Researcher: The target is a Cro/CI-family transcriptional regulator from Moritella, possibly one domain of it, and the starting binder is a 67-residue minibinder. Every structure and every binding outcome we discuss is computed; none has been measured.
Target sequence: MSATEVKKTNSAGRNAIVSKRINLSRAEREALVIEVTVNMLKGTMTKGEALKYLRLNLFSVNQADYAKMVGISRKVLSEIENGKGNYTEAILQKAFRPLGMVVTVMPRDLAILDKARANS
Starting binder sequence: MKKTYFGILFSENGASFTLLQWKDGKWQEIPIDEFRAKISALKADQVEMEVFEYNAKLEPPEDAKNQ

Structure prediction before any mutation:
Amino acid sequence: MSATEVKKTNSAGRNAIVSKRINLSRAEREALVIEVTVNMLKGTMTKGEALKYLRLNLFSVNQADYAKMVGISRKVLSEIENGKGNYTEAILQKAFRPLGMVVTVMPRDLAILDKARANS
Amino acid sequence: MKKTYFGILFSENGASFTLLQWKDGKWQEIPIDEFRAKISALKADQVEMEVFEYNAKLEPPEDAKNQ
């Protein structure tokens, strides 16, 4: 047995292997979506990187299988994830639909977004 | 062409989901490991996926009504 498999909480790399196949709890799935959303709002993650991250962490499927799920070609999916090529909004909506994400227009000023959310 | 129909039913806040497969005339929950194995084994033209909001009626797959 690896010496501290149950105690290793220090290195994120060690926990990545464990998380790849476990069934995530509702709270864990929510945390992933929040993390991705925060990083996109901060500009540190592109929508393609977010797609790849959620594909791997929510479904653990490769690009070919995910492309089957969403009804687009694997080539188009690869281009979306890598930030290459041009694709329609309809294709983007297909790609994000199983992830619980929508492609939409949002105010640049996040204070306006906060006020809008408070009134919804 | 005969297809396998999958579904995703989102929770009210959209933070989680239930995976479904159309079997025996109804949508039935499947575990994610079973879903992954099936999607991997099927050809692209054998798979359809439907997404359901939390309050949506779980309508049968369109093609399944004609089969």

Researcher: Tell me whether Ile32Leu, Ile39Leu and Glu53Asp, made together, affect how the binder binds the target.

Modeller: They seem to: predicted binding improves, so all three are carried forward. On the binder's helix, Ile32 lies against target Phe59, and Leu32 reaches Ile22 as well. Leu39 keeps Ile39's contacts with Asp65, Lys68 and Met69, plus its backbone hydrogen bond to Lys68. Residue 53, in a loop, has no steady contact either way. The wider greasy contact at 32 may help, but the three mutations aren't separated.

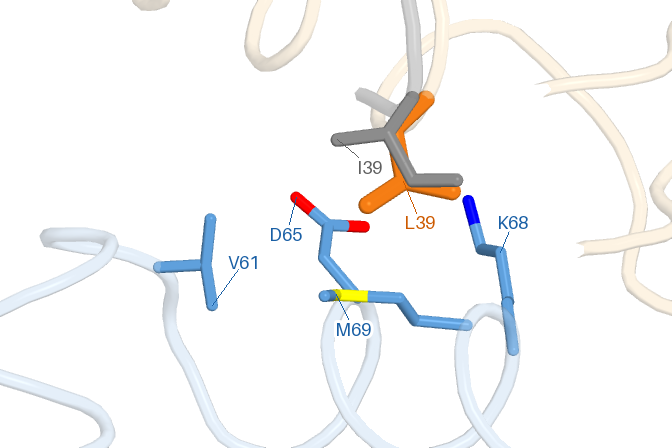
Ile39Leu with target residues Val61, Asp65, Lys68 and Met69; the old side chain is gray, the new one orange and the target blue. Here and below, any dashes link polar atoms that lie close in one sampled model; the description keeps to bonds found in a majority of the models.

Researcher: If we introduced Ala15Ile, in a binder loop, should we expect the binder to improve?

Modeller: No, the model expects no meaningful change, and the parent sequence stays as it was. Ala15 touches target Arg26 and Glu30; Ile15 touches Arg29 and Glu30. The larger side chain swaps one arginine neighbor for another, which may be why little is gained.

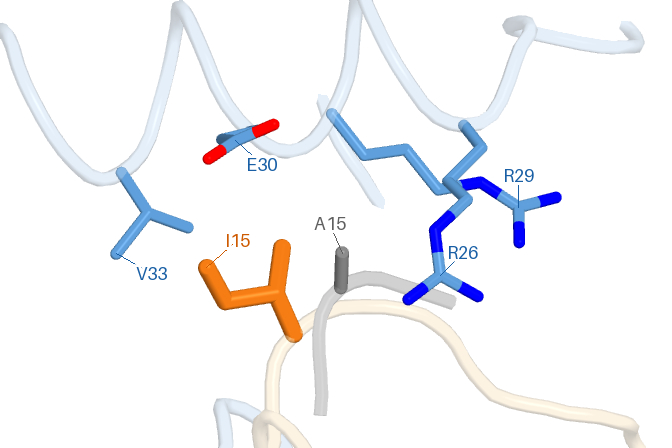
Ala15Ile beside target residues Arg26, Arg29, Glu30 and Val33.

Researcher: Kindly let me know what you would expect Ile8Thr plus Phe35Tyr to do to the strength of binding, if anything.

Modeller: Probably weaken it, and by a large margin in the predictions; neither mutation is kept. In the parent sequence, Ile8 on the first strand rests against target Phe59, and Phe35 on the helix against Met69. With both changed, the model can't place the binder reliably, so there are no new contacts to interpret. Tyr35 would bring a polar hydroxyl to a greasy neighbor, a possible cause, but the design can't say which mutation does the damage.

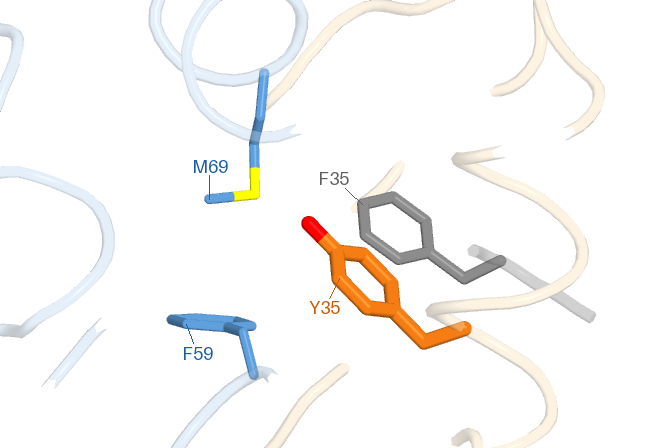
Phe35Tyr with target residues Phe59 and Met69.

Researcher: Does the pair Asn13Pro and Leu39His disrupt the binder's association with the target?

Modeller: Yes, association is predicted to be disrupted, so the parent sequence is unchanged. His39 still meets Asp65, Lys68 and Met69 and keeps its backbone hydrogen bond to Lys68. Loop residue 13 has only a glancing contact: Arg26 before, Arg26 and Glu30 after. Nearby, Ser40 trades a backbone hydrogen bond with Lys68 for a bond to Asp65, while Ala44 and Val47 now touch Lys68. Histidine is more polar than leucine, so it may suit Met69 less well, though Pro13 could share the blame.

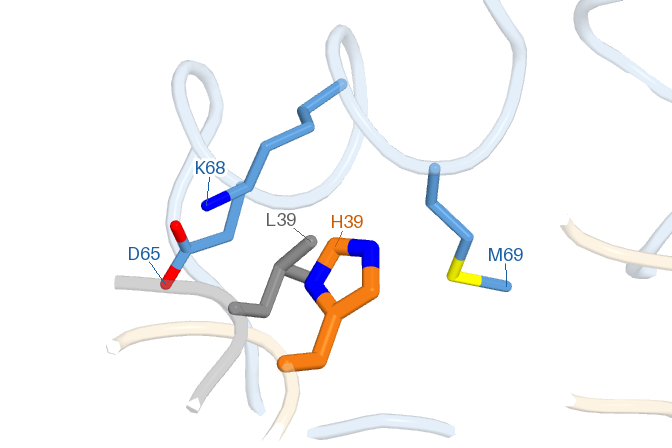
Leu39His with target residues Asp65, Lys68 and Met69.

Researcher: Would you be so kind as to tell me whether the Asn13Ser variant binds the target more tightly or more loosely than the parent sequence does?

Modeller: Neither; it is predicted to bind about as well, and Asn13 stays. Asn13 only brushes target Arg26, and the shorter Ser13 has no steady contact at all. Losing so slight a contact would plausibly cost little.

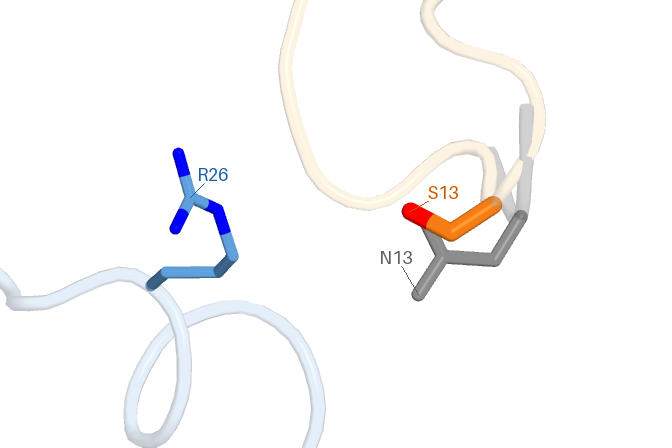
Asn13Ser near target residue Arg26.

Researcher: Tell me whether Ser11Asp with Ala15Ile affects how the binder binds the target.

Modeller: It seems to: predicted binding improves, and both mutations join the parent sequence. Ser11, in a loop, has no steady target contact, whereas Asp11 forms a salt bridge with Arg26. Ile15 now touches Arg29, Glu30 and Val33, where Ala15 met Arg26 and Glu30. Ala15Ile alone made no real difference, so the gain likely depends on Asp11, whose negative charge suits Arg26, either by itself or together with Ile15.

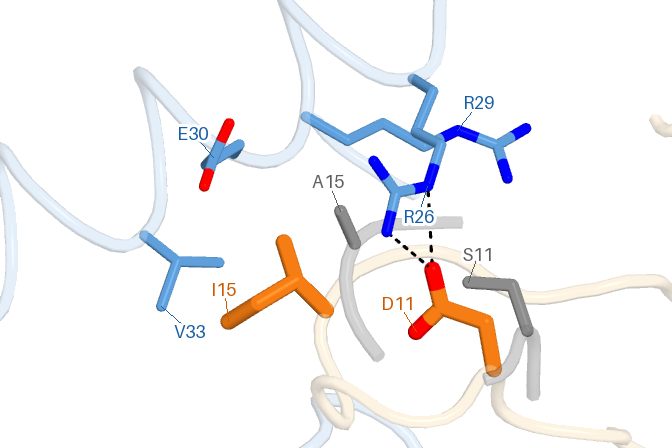
Ser11Asp and Ala15Ile with target residues Arg26, Arg29, Glu30 and Val33.

Researcher: If we introduced Met49Phe, on the fourth strand, should we expect the binder to improve?

Modeller: No, the model expects no meaningful change, so Met49 remains. Met49 sits against target Met69; Phe49 keeps that contact and adds Pro98. Val47 also gains Lys68, but Ile8 loses Pro98 and Phe17 loses a backbone hydrogen bond to Arg29. The gains and losses may roughly cancel.

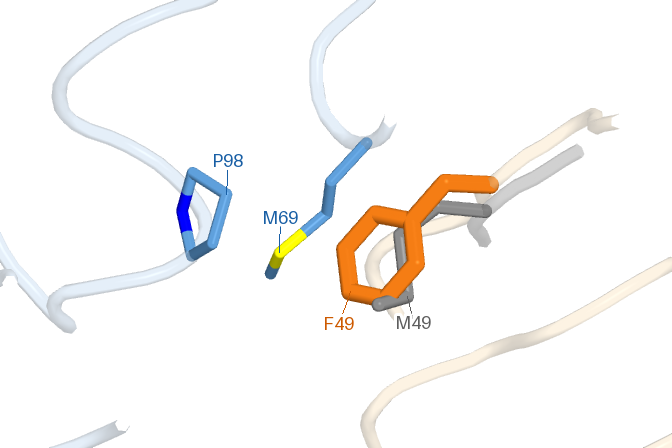
Met49Phe with target residues Met69 and Pro98.

Researcher: Kindly let me know what you would expect Asp33Glu combined with Met49Phe to do to the strength of binding, if anything.

Modeller: Probably nothing, according to the predictions, and the parent sequence stands. On the helix, Asp33 touches target Ile22, while the longer Glu33 touches Ser19 instead. Phe49 again meets both Met69 and Pro98, Val47 again gains Lys68, and Ile8 again loses Pro98. Changing residue 33 adds no visible advantage to Met49Phe.

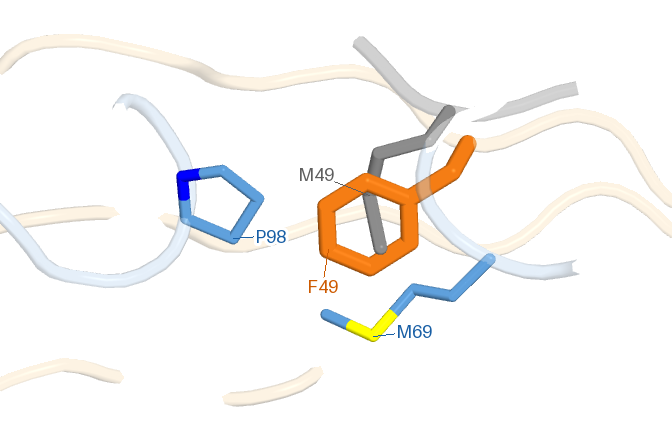
Met49Phe, from the design that also carries Asp33Glu, with target residues Met69 and Pro98.

Researcher: Does Leu19Met together with Arg36Ser disrupt the binder's association with the target?

Modeller: Yes, association is predicted to be disrupted, and neither mutation is kept. Arg36, on the helix, lies along target Ser60 and Val61, and its side chain hydrogen-bonds to the backbone of Ser60. Ser36 gives that up for a hydrogen bond to Arg21. On the second strand, Met19 makes fuller contact with Phe59 than Leu19 did. Serine is probably too short to replace arginine's reach, though the effect of Leu19Met isn't isolated.

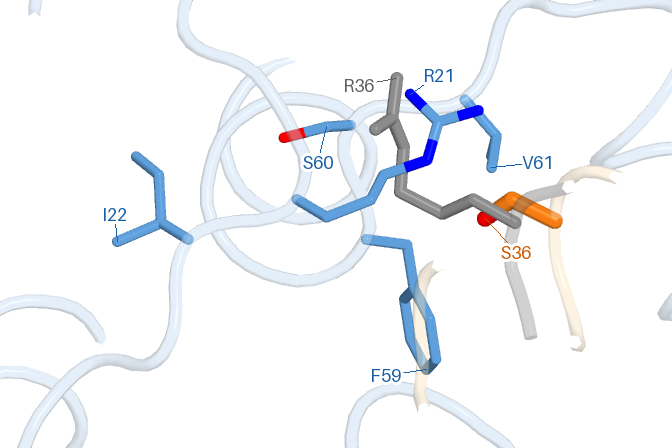
Arg36Ser with target residues Arg21, Ile22, Phe59, Ser60 and Val61.

Researcher: Would you be so kind as to tell me whether the Ile8Gln variant binds the target more tightly or more loosely than the parent sequence does?

Modeller: More tightly, by prediction, so Gln8 is carried forward. Ile8 lies against target Phe59 and Pro98. Gln8 leaves Phe59 but stays against Pro98, and its side chain hydrogen-bonds to that residue's backbone. Elsewhere, Phe10 loses Leu99 and Ile15 loses Val33. The new hydrogen bond may outweigh the lost greasy contact, since glutamine can offer both polarity and length.

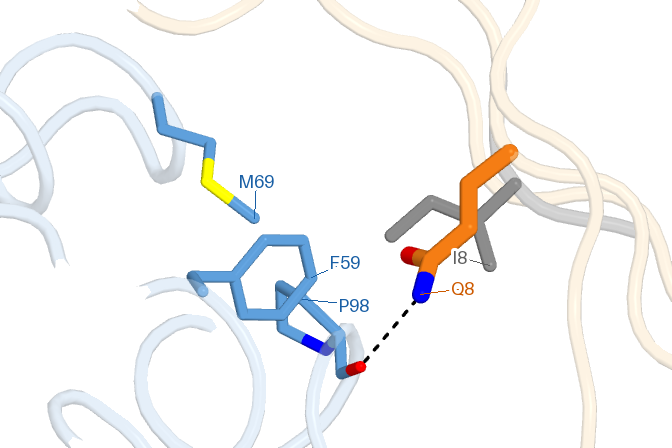
Ile8Gln with target residues Phe59, Met69 and Pro98.

Researcher: Tell me whether Leu20Phe, on the second strand, affects how the binder binds the target.

Modeller: It doesn't appear to in the predictions, and Leu20 stays. Neither Leu20 nor Phe20 has a steady contact with the target. A bulkier, aromatic side chain has little to offer where it meets no partner.

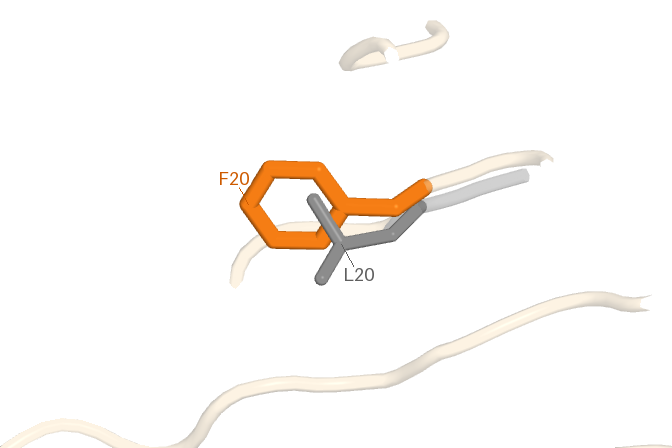
Leu20Phe, with no target residue close enough to be drawn.

Researcher: If we introduced Asn13Ser and Met49Phe together, should we expect the binder to improve?

Modeller: Yes, improvement is expected by the model, and both become part of the parent sequence. Asn13 touches target Arg26, and Ser13 hydrogen-bonds to it. Phe49 keeps Met69 and adds Pro98, although Arg36 loses a hydrogen bond to the backbone of Phe59. Each mutation alone made no real difference, but in earlier parent sequences that still had Ile8. The contacts don't settle whether the gain comes from the pairing or from the changed background.

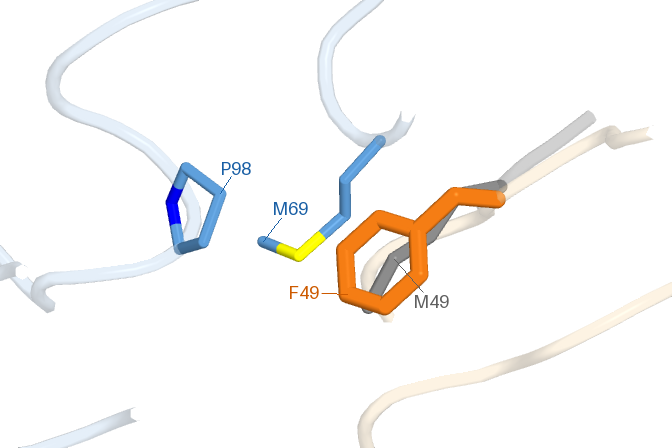
Met49Phe, from the design that also carries Asn13Ser, with target residues Met69 and Pro98.

Researcher: Kindly let me know what you would expect Phe17Met, Val51Ile and Asp53Trp to do to the strength of binding, if anything.

Modeller: Probably weaken it, the predictions say, so all three are dropped. Phe17, on the second strand, sits against target Phe59; Met17 turns to Ser25, Arg26 and Arg29 instead. Ile51 keeps Val51's contacts with Arg97 and Pro98. Asp53 now forms a salt bridge with Arg97, which uncharged Trp53 cannot make. That loss and the lost contact with Phe59 are both plausible causes, and they arrive together.

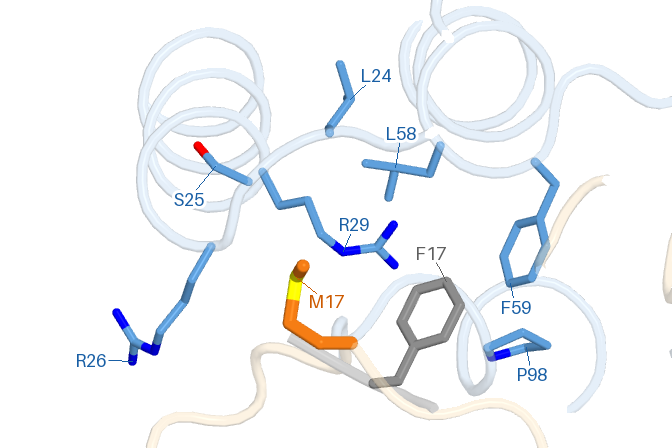
Phe17Met with target residues Leu24, Ser25, Arg26, Arg29, Leu58, Phe59 and Pro98.

Researcher: Does Phe17Ala with Asp53Thr disrupt the binder's association with the target?

Modeller: Yes, association is predicted to be disrupted, and the parent sequence holds. Small Ala17 loses Phe59 and only grazes Arg29. Thr53, having no charge, loses the salt bridge with Arg97. Both positions change again, so this design can't tell which matters more.

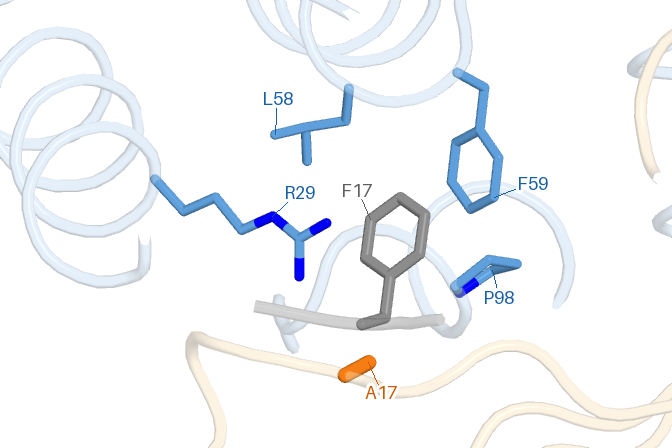
Phe17Ala with target residues Arg29, Leu58, Phe59 and Pro98.

Researcher: Would you be so kind as to tell me whether the variant with Ser16Asp, Lys23Val and Lys43Gly binds the target more tightly or more loosely than the parent sequence does?

Modeller: Neither; it is predicted to bind about as well, and none of the three is kept. In the loop, Ser16 lightly touches Arg26 and Arg29, while Asp16 sits against Arg26 and forms a salt bridge with Arg29. Residue 23 has no steady contact before or after, and residue 43 only skims Lys68 either way. The contacts don't explain why the added salt bridge brings no gain.

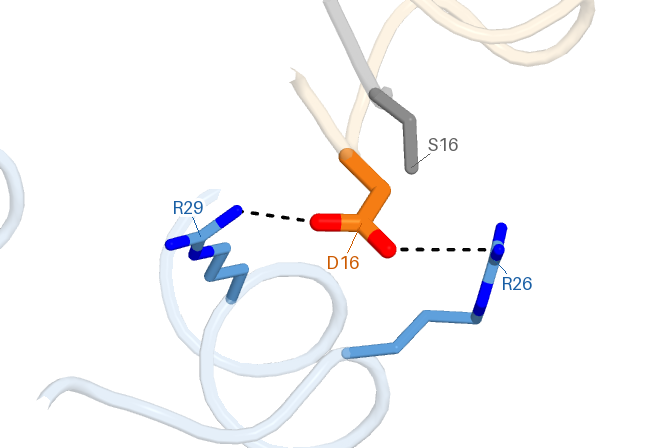
Ser16Asp, from the design with Lys23Val and Lys43Gly, beside target residues Arg26 and Arg29.

Researcher: Tell me whether Asp33Gln affects how the binder binds the target.

Modeller: It doesn't appear to, as far as the model can tell, and Asp33 remains. Both side chains make only a passing contact with target Ile22. Removing the negative charge probably matters little because Asp33 has no charged partner there.

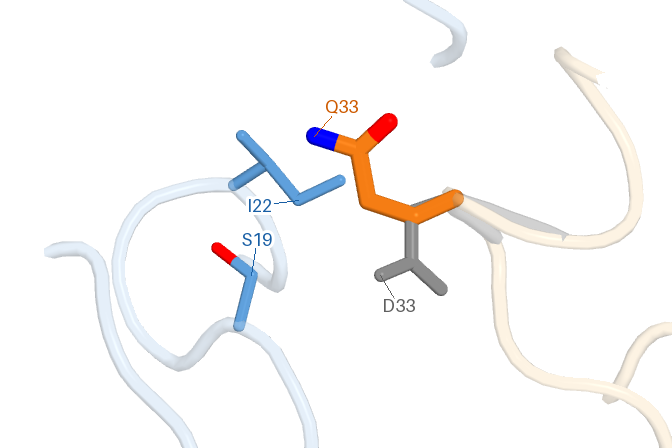
Asp33Gln near target residues Ser19 and Ile22, with the old binder laid onto the new pose.

Researcher: If we introduced Phe10Tyr, Ile15Met and Lys43Arg, should we expect the binder to improve?

Modeller: No, the model expects a large decline, so all three are set aside. Phe10, on the first strand, lies against target Pro98 and Gly100. Tyr10 keeps Gly100 and hydrogen-bonds to the backbone of both, but loses its greasy contact with Pro98. Met15 keeps Glu30 and gains a backbone hydrogen bond to Arg29, yet no longer lies against Arg29 or Val33. Residue 43 still only skims Lys68. Lost greasy contact may contribute, but the contacts don't fully explain so large a drop or assign it to one mutation.

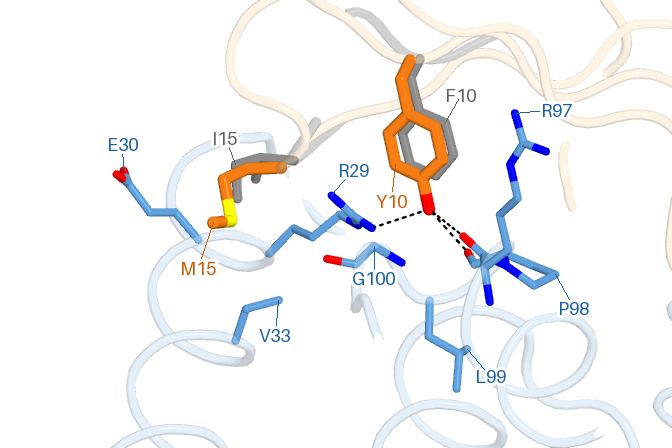
Phe10Tyr and Ile15Met with target residues Arg29, Glu30, Val33, Arg97, Pro98, Leu99 and Gly100.

Researcher: Kindly let me know what you would expect Ser16Asp plus Lys43Gly, with Lys23 left alone, to do to the strength of binding, if anything.

Modeller: Probably nothing, by prediction, and the parent sequence is unchanged. Asp16 again touches Arg26 and forms a salt bridge with Arg29, and Gly43 skims Lys68 as Lys43 did. Restoring Lys23 makes no visible difference, so Lys23Val wasn't hiding a benefit.

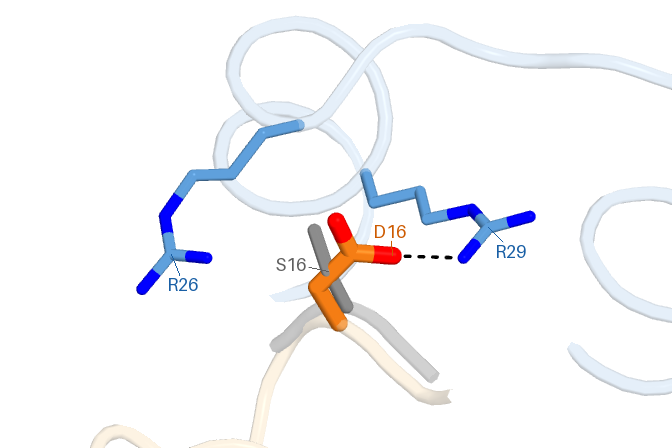
Ser16Asp, from the design with Lys43Gly, beside target residues Arg26 and Arg29.

Researcher: Which sequence is the overall best, and how does it compare with the start?

Modeller: It is the parent sequence that took in Asn13Ser and Met49Phe, and it is predicted to bind far better than the starting binder. It also carries Ile8Gln, Ser11Asp, Ala15Ile, Ile32Leu, Ile39Leu and Glu53Asp.
Final binder sequence: MKKTYFGQLFDESGISFTLLQWKDGKWQEIPLDEFRAKLSALKADQVEFEVFDYNAKLEPPEDAKNQ

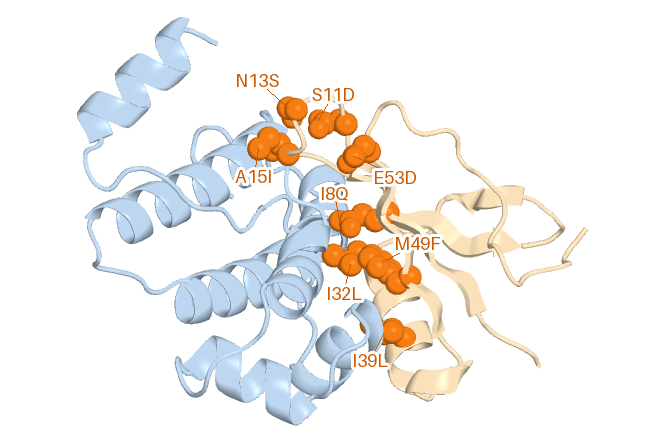
The whole final complex, with the target pale blue, the binder pale orange and the side chains that differ from the start shown as orange spheres.

Researcher: What does this target want from a binder?

Modeller: The predictions favor a greasy core with well-placed polar and charged contacts around it. For the core, they favor leucine at binder positions 32 and 39 and phenylalanine at 17, 35 and 49, facing target Ile22, Phe59, Met69 and Pro98. Phe10 also belongs against Pro98 and Gly100. Polar replacements at 10, 35 and 39 appear only in weaker designs, but always with other mutations, so that warning is tentative.

Greasy isn't best everywhere: at position 8, glutamine is favored over isoleucine, combining contact with Pro98 and a hydrogen bond to its backbone. Arg36 appears worth keeping for its reach to Ser60 and Val61, though its replacement was tested only alongside Leu19Met.

Around the edge, the target's arginines favor negative partners: Asp11 for Arg26 and Asp53 for Arg97. More charge isn't automatically better, since Asp16 reaches Arg29 without a predicted gain. Ile15 and Ser13 fit the best design, but neither helped when introduced alone. Changes at 20 and 33 make little difference, so the predictions favor spending effort elsewhere. Above all, they favor avoiding changes that give up the contact of Phe17 with Phe59 and the salt bridge of Asp53 together; which loss costs more remains open.